# Nanobody design against a Sphingomonas ferredoxin

The target is a (2Fe-2S) ferredoxin from Sphingomonas, a small iron-sulfur electron carrier.

Target sequence: MPSITYIQQDGVAVSADALPLMTLMETALMGGVDGIIGTCGGICSCATCHVWIDPAWADRLEAPNAEEAEMIEGLVHRQPTSRLGCQVALNEALDGLIVRVPPAE

Starting nanobody (VHH): EVQLVESGGGLVQAGGSLRLFCAASGFTFRPKYTAWLRQAPGKRREWVALIYREDLIYYADSVKDRFTISRDNAKNTVSLQMNSLKPEDTAIYFCARLYGGSAFLWGQGTQVTVSS

Predicted starting complex, target first:
Amino acid sequence: MPSITYIQQDGVAVSADALPLMTLMETALMGGVDGIIGTCGGICSCATCHVWIDPAWADRLEAPNAEEAEMIEGLVHRQPTSRLGCQVALNEALDGLIVRVPPAE
Amino acid sequence: EVQLVESGGGLVQAGGSLRLFCAASGFTFRPKYTAWLRQAPGKRREWVALIYREDLIYYADSVKDRFTISRDNAKNTVSLQMNSLKPEDTAIYFCARLYGGSAFLWGQGTQVTVSS
């Protein structure tokens, strides 16, 4: 199972193992990562799962689709590596992925 | 609105058993994951047991062969049978349901205390 590392705002790193078909957001929730909430009433239009992908990994992910990209443009803390964690499916190719938790919007 | 309520926690001696229950009100849709998590004092929340969709069950290594997760669809409940309890199992236990997309439901937790 892929292991994902989340670097929290306080600098503390949390690693979590992704189960089959888990997203980056779901893996963070199961691992107890601070700052990733993922509750928006069943709508993937909120920014509660915003992450910054480590630059070393950014080219290994598929680019956001148009809907995700539009949502990211509305975020105060957006970066070129921004993703919505609910939109990032995990697999064994992403073992060792490093992401950072942005400040709350 | 859907609410999750955990129950069945308490104080038990090491080697004992407890059965936790999670009831959902207002549920109308099948979750992607149904899970039990726990958080001990001073530690991060960790997953314990989960059901993927209808029938794939996963356990954390620390509880494998001691804990059993089960679902009763008629009663809209999920339970966690915890046998051979150890002091390190002391934690607040949370029931969680993850639906597709970004929806995540979370209970208030039930305390389990295992004395040596």

The site includes a helix bearing Met25, Glu26, Leu29 and Met30, the preceding loop from Leu19 to Thr23, a glycine-rich loop from Gly38 to Ile43, and Cys86. Numbering is sequential along each chain and follows no antibody scheme.

All structures and effects on binding described here are computed, not measured. Each round makes swaps in the parent sequence, the best nanobody so far.

## Round 1

Binder Tyr52 goes to Arg, Tyr58 to His, Ala103 to Pro and Phe104 to Tyr. In that order, the old residues touch target Leu21, Leu19, Gly42 (lightly) and Leu29.

Predicted binding is reduced. The variant cannot be placed reliably on the target, so contacts offer no explanation.

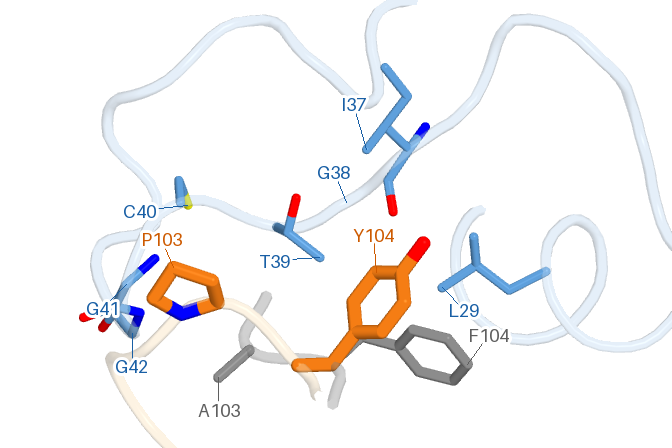
Phe104 to Tyr and Ala103 to Pro, overlaid on the parent pose near target Leu29 and Gly42, with old side chains gray, new ones orange and target residues blue. Dashes in these pictures mark polar contacts in a single prediction; the discussion ignores those that don't recur across predictions.

## Round 2

The swaps are Tyr52 to Ser, Tyr58 to Met, Ser102 to Ile and Ala103 to Thr. The originals meet target Leu21, Leu19, Met25 and, faintly, Gly42, respectively.

Predicted binding is essentially unchanged, and the parent sequence stays. Met58 reaches target Met1 and Leu19, and Ile102 meets Cys86, while Ser52 loses contact. Target Glu26 trades its salt bridge with binder Lys32 for a hydrogen bond to the Gly100 backbone. Gains and losses may cancel.

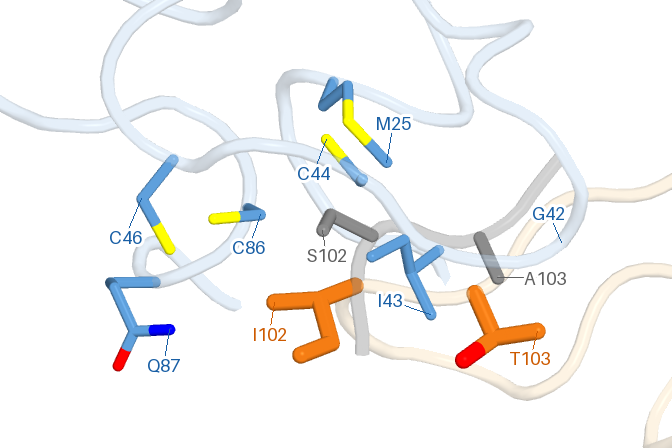
Ser102 to Ile and Ala103 to Thr beside target Met25, Gly42 and Cys86.

## Round 3

This round changes Glu54 to Asp, Gly101 to Asp, Ala103 to Ser and Phe104 to Asn. Glu54 has no lasting contact, Gly101 grazes target Glu26 and Cys86, Ala103 grazes Gly42, and Phe104 rests against Leu29.

Computed binding goes up sharply, and all four swaps carry forward. Asn104 hydrogen-bonds to the target's Gly38 backbone, while the other new residues make little or no contact. Binder Trp47 gains target Leu19, and Tyr52 replaces Tyr33 in bonding to the target's Pro20 backbone. A small amide plausibly suits the exposed backbone of a glycine-rich loop, though no swap can be credited alone.

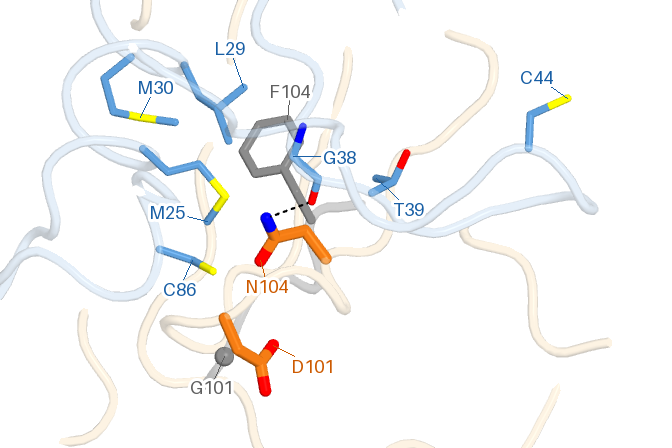
Phe104 to Asn and Gly101 to Asp with target Met25, Leu29, Gly38 and Cys86.

## Round 4

Binder Tyr33 goes to Ile, Tyr99 to Arg, Ser102 to Tyr and Asn104 to Thr. Tyr33 lies against target Met22 and Glu26, and Tyr99 brushes Glu26. Ser102 touches target Cys86 and bonds backbone to backbone with Cys40, while Asn104 bonds to Gly38.

The variant ranks about level and is not kept. Ile33 retains target Met22, Tyr102 meets Gln87 and Thr104 meets Leu29, while binder Arg44 loses its bond to Gln8. The Gly38 bond therefore seems replaceable, perhaps by new packing.

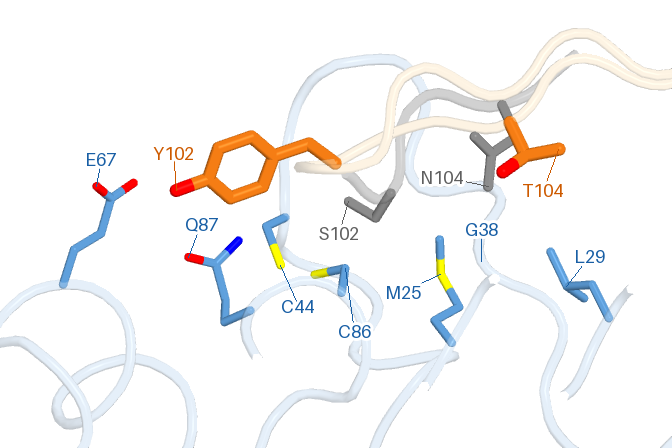
Ser102 to Tyr and Asn104 to Thr near target Leu29, Gly38 and Gln87.

## Round 5

The only swap is Tyr33 to Phe, which removes the hydroxyl from a ring lying against target Met22 and Glu26.

Predicted binding is improved, and Phe33 joins the parent sequence. The ring keeps both contacts and adds target Met30. A fully nonpolar ring probably fits better between the methionines.

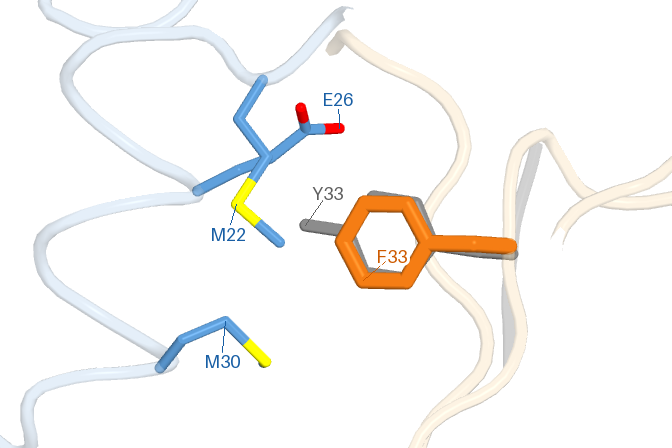
Tyr33 to Phe among target Met22, Glu26 and Met30.

## Round 6

The swaps are Leu50 to Gly, Leu98 to Val, Gly100 to Pro and Asn104 to Gln. Leu50 covers target Leu19 and Met30, and Leu98 covers Glu26 and Met30. The Gly100 backbone bonds to target Glu26, and Asn104 to Gly38.

The variant badly underperforms in silico and yields no dependable binding geometry. Trimming both leucines may uncover target Met30, but the other swaps could also be responsible.

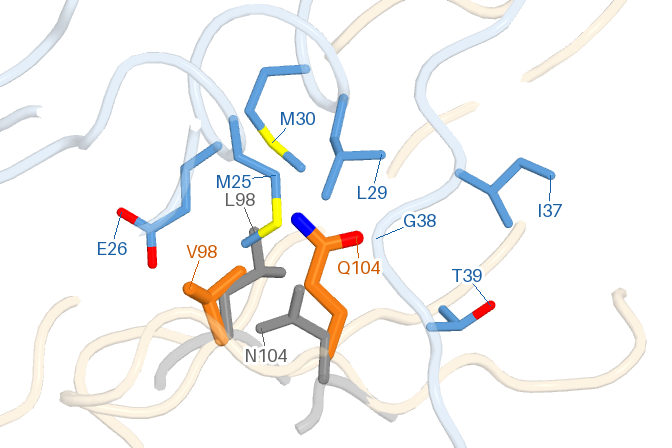
Asn104 to Gln and Leu98 to Val, overlaid on the parent pose near target Glu26, Met30 and Gly38.

## Round 7

Binder Lys32 goes to Arg, Tyr52 to Phe, Leu98 to Val and Gly100 to Lys. Lys32 lies along target Leu21 and Glu26, bonding to the former's backbone and forming a salt bridge with the latter. Tyr52 bonds to target Pro20, Leu98 covers Glu26 and Met30, and Gly100 bonds to Glu26.

Computed binding goes down. Arg32 preserves the polar links, but positions 52 and 100 lose their hydrogen bonds, and Val98 falls short of target Met30. Any of these losses could contribute.

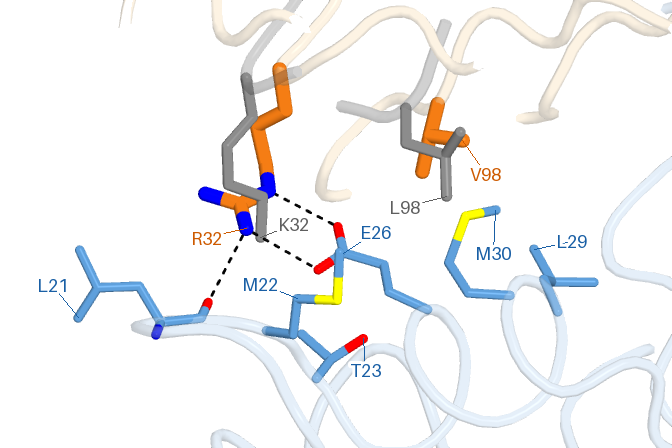
Lys32 to Arg and Leu98 to Val with target Leu21, Glu26 and Met30.

## Round 8

Tyr99 to Lys changes a CDR3 residue that only skims target Glu26.

The result is expected to be a weaker binder. Lys99 finds no stable partner despite the nearby acid. So small a contact change hardly explains the drop, and charge alone is a doubtful cause, since Arg was tolerated among round 4's swaps.

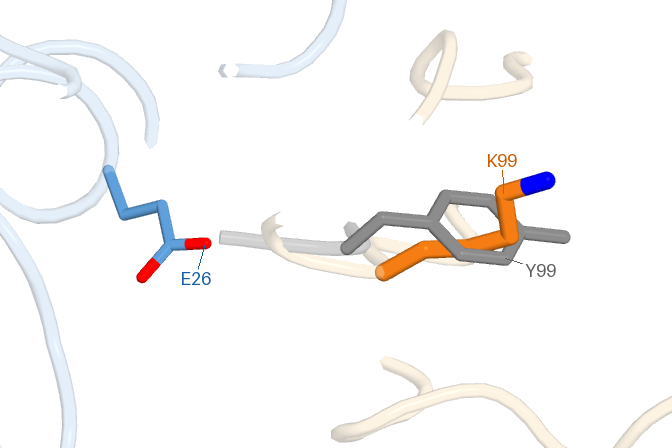
Tyr99 to Lys beside target Glu26.

## Round 9

This round takes Leu50 to Thr, Tyr58 to Lys, Leu98 to Ile and Asp101 to Ile. Between them, the first three cover target Leu19, Pro20, Glu26 and Met30, while Asp101 brushes Met25 and Cys86.

The variant ranks far lower, and its placement is uncertain. Polar residues at 50 and 58 may be poor partners for target Leu19, although neither swap is isolated.

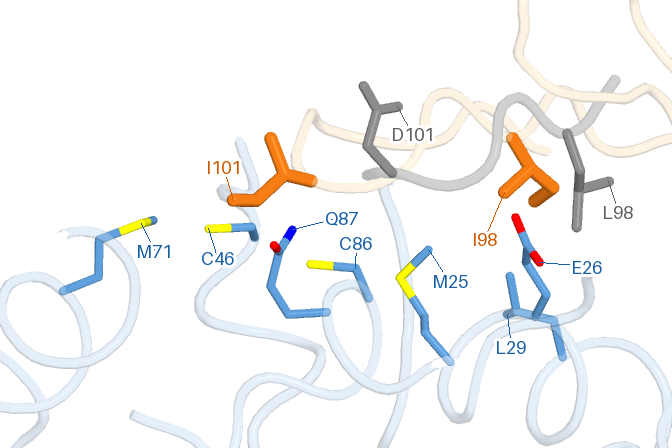
Asp101 to Ile and Leu98 to Ile near target Met25, Glu26 and Cys86.

## Round 10

The swaps are Lys32 to Asn and Asp101 to Trp. Lys32 links target Leu21 and Glu26, whereas Asp101 sits loosely by Met25 and Cys86.

Predicted binding is greatly reduced. Asn32 loses contact, and Trp101 meets target Glu68, Met71, Leu84 and Gln87. The nanobody shifts, giving up packing at target Leu19, Pro20 and Gly32. Asn is probably too short to replace Lys and lacks its charge, while the bulky Trp may pull the binder aside.

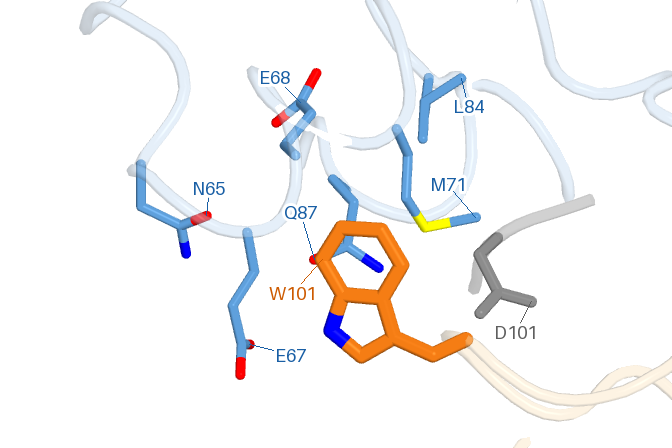
Asp101 to Trp, with the old binder overlaid on the new pose, near target Glu68, Met71, Leu84 and Gln87.

## Round 11

Tyr52 to Glu replaces the CDR2 ring that hydrogen-bonds to the target's Pro20 backbone.

The variant underperforms in silico. Glu52 holds no lasting contact, likely because a carboxylate cannot donate a hydrogen bond to a backbone carbonyl and prefers water to this nonpolar loop.

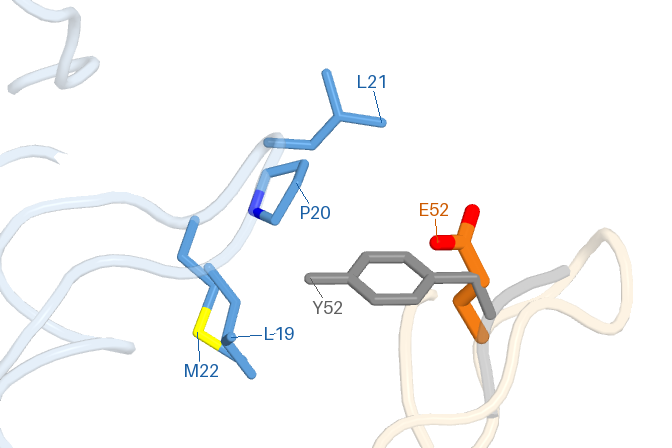
Tyr52 to Glu along target Leu19 through Met22.

## Round 12

Phe33 to His alters the CDR1 ring seated among target Met22, Glu26 and Met30.

Computed binding goes down steeply. His33 touches target Leu21 instead, and binder Leu98 loses Met30. The pocket appears to prefer nonpolar side chains, consistent with Phe outranking Tyr and with Ile being tolerated in round 4.

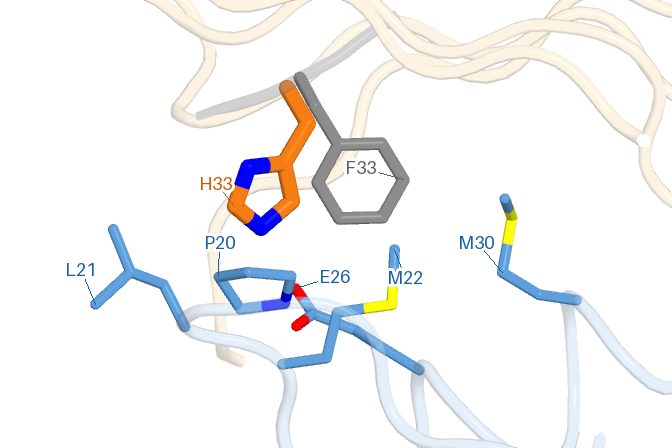
Phe33 to His with target Leu21, Met22, Glu26 and Met30.

## Round 13

Binder Asp54 goes to Glu, Gly100 to Ser, Ser102 to Gly and Asn104 to Phe. Asp54 has no regular partner, while the others hydrogen-bond to target Glu26, Cys40 and Gly38, respectively.

This is expected to be a much weaker binder. In a shifted pose, Ser100 grazes target Gly41, Gly102 bonds to that residue's backbone, and Phe104 meets Leu29. Binder Lys32 loses target Leu21, and Phe33 loses Met22, suggesting that rearranging CDR3 can unseat CDR1.

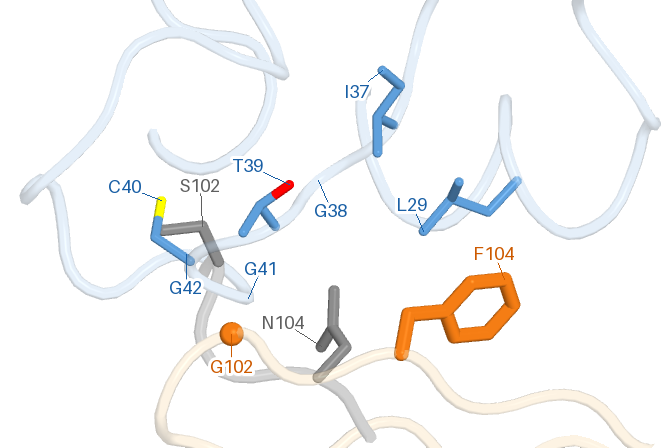
Ser102 to Gly and Asn104 to Phe near target Leu29, Gly38, Cys40 and Gly41.

## Round 14

The swaps are Leu98 to Phe and Gly100 to Asp. Leu98 rests against target Glu26 and Met30, and the Gly100 backbone bonds to Glu26.

The variant outperforms in silico and becomes the parent sequence. Phe98 spans target Glu26, Leu29 and Met30, while Asp100 has no stable contact. Binder Tyr52 gains target Leu21 and Ser102 gains Cys86, though Phe33 loses Glu26. Broader coverage of the helix may outweigh the lost bond, but the swaps are not tested separately.

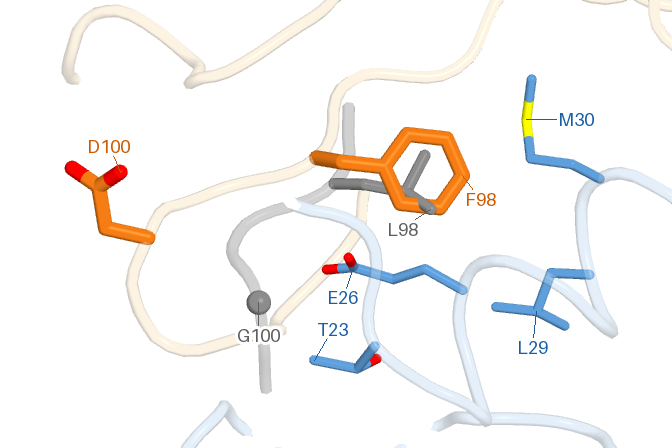
Leu98 to Phe and Gly100 to Asp beside target Glu26, Leu29 and Met30.

## Round 15

This round changes Tyr52 to Lys, Phe98 to Leu, Asp101 to Asn and Ser103 to Asp. Tyr52 engages target Pro20 and Leu21, Phe98 spans the helix, and the other two skim the glycine-rich loop.

The design ranks much lower. Lys52, Asn101 and Asp103 make marginal contact at most, Leu98 misses target Leu29, and binder Leu50 loses Met30. Removing both aromatic rings is a plausible cause.

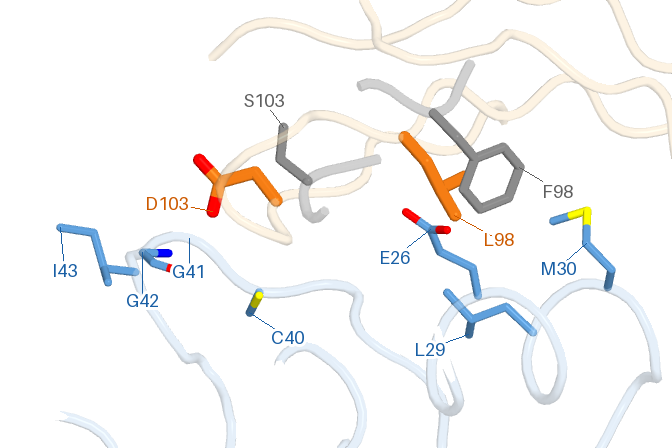
Phe98 to Leu and Ser103 to Asp with target Leu29, Met30 and Gly42.

## Round 16

Ser103 to Leu enlarges a residue that lightly touches target Cys40, Gly41 and Gly42.

Computed binding holds about steady, so Ser103 stays. Leu103 bonds backbone to backbone with target Gly41, while binder Ser102 loses Cys86. The larger side chain apparently finds nothing to fill.

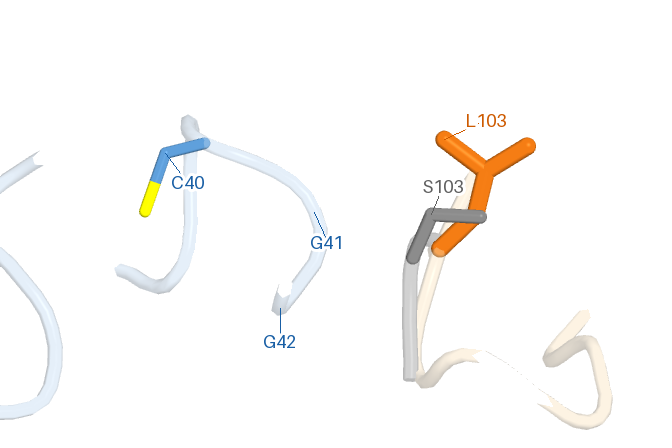
Ser103 to Leu beside target Cys40, Gly41 and Gly42.

## Round 17

Tyr58 to Phe removes the hydroxyl from a CDR2 ring covering target Leu19 and Pro20.

Predicted binding is effectively unchanged, and Tyr58 is retained. Phe58 makes the same contacts, suggesting that the ring does the work.

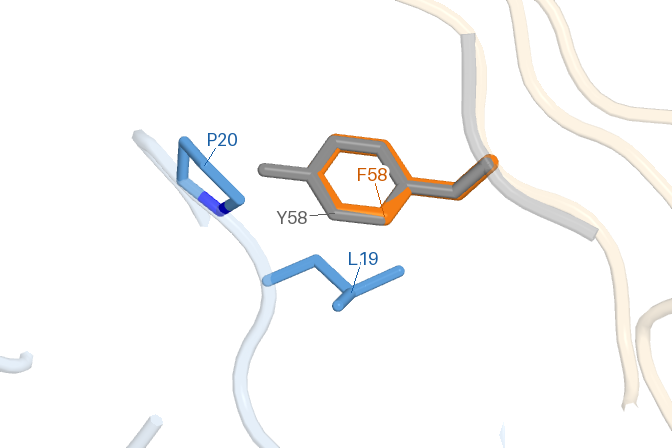
Tyr58 to Phe against target Leu19 and Pro20.

## Round 18

Tyr52 to Asp replaces a side chain that now lies against target Pro20 and Leu21 while bonding to the Pro20 backbone.

Predicted binding is reduced. Asp52 loses touch with the target, and binder Leu50 loses Met30. As with Glu, an acid seems unable to stand in for the ring and its hydroxyl.

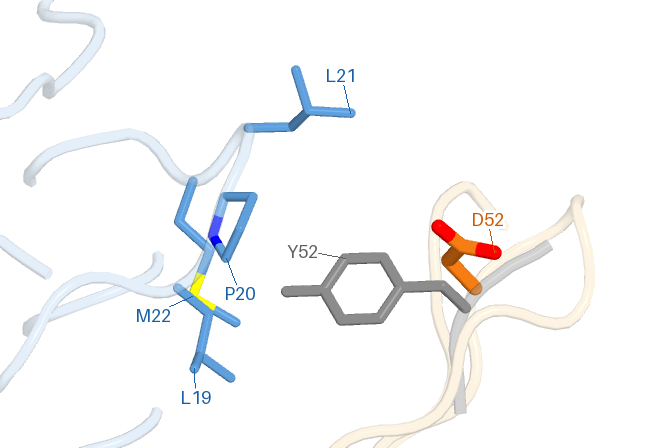
Tyr52 to Asp along target Leu19 through Met22.

## Round 19

The swaps are Asp101 to Glu and Ser103 to Asp. Both old residues skirt the target loop from Cys40 to Ile43.

The variant ranks about the same and is not adopted. Glu101 grazes target Ile43, and Asp103 brushes Thr39 through Gly41. These positions are probably exposed enough to accommodate acids.

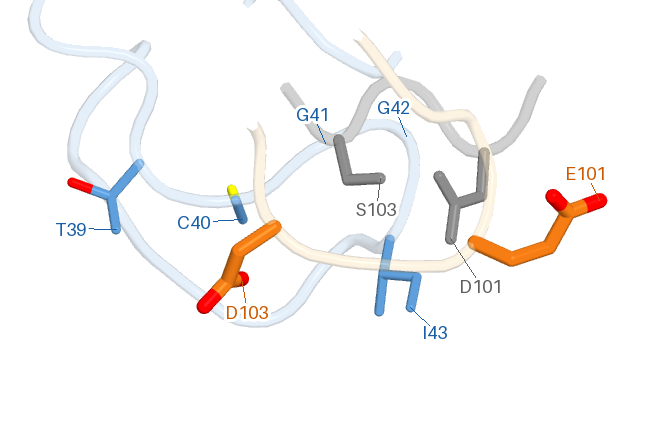
Ser103 to Asp and Asp101 to Glu beside target Thr39 through Ile43.

## The best design

The round 14 design is best overall, with predicted binding far above the start and a confidently modelled interface. It carries Tyr33 to Phe, Glu54 to Asp, Leu98 to Phe, Gly100 to Asp, Gly101 to Asp, Ala103 to Ser and Phe104 to Asn.

Final sequence: EVQLVESGGGLVQAGGSLRLFCAASGFTFRPKFTAWLRQAPGKRREWVALIYRDDLIYYADSVKDRFTISRDNAKNTVSLQMNSLKPEDTAIYFCARFYDDSSNLWGQGTQVTVSS

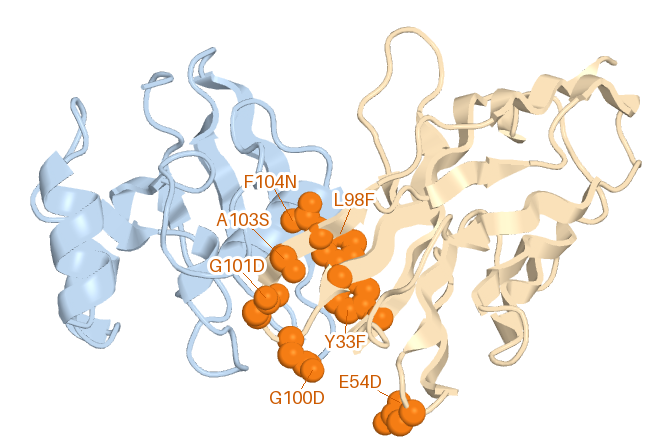
The final complex, with the target pale blue, the binder pale orange and side chains that differ from the start as orange spheres.

## What this target wants

The predictions favor a nonpolar cradle around target Met30, formed by binder Phe33, Leu50 and Phe98 together with Ala35, Leu37 and Trp47, the last three never varied. Against the target's Leu19 to Leu21 stretch, they favor Tyr at 52 and either Tyr or Phe at 58.

Polar contacts surround this core. Binder position 32 appears to need a long, positive side chain to link target Leu21 and Glu26. Ser102 bonds to target Thr23 and Glu26, and Asn104 to the Gly38 backbone, though both could be replaced in one combination. Framework Arg44 and Arg45, also unvaried, bond to target Gln8 and the Leu29 backbone. Binder position 103 is permissive, and 101 accepts either acid.

Single swaps argue against His at 33, acids at 52 and Lys at 99. Combined swaps suggest, less certainly, avoiding shorter side chains at 32, 50 and 98 and bulky nonpolar ones at 101.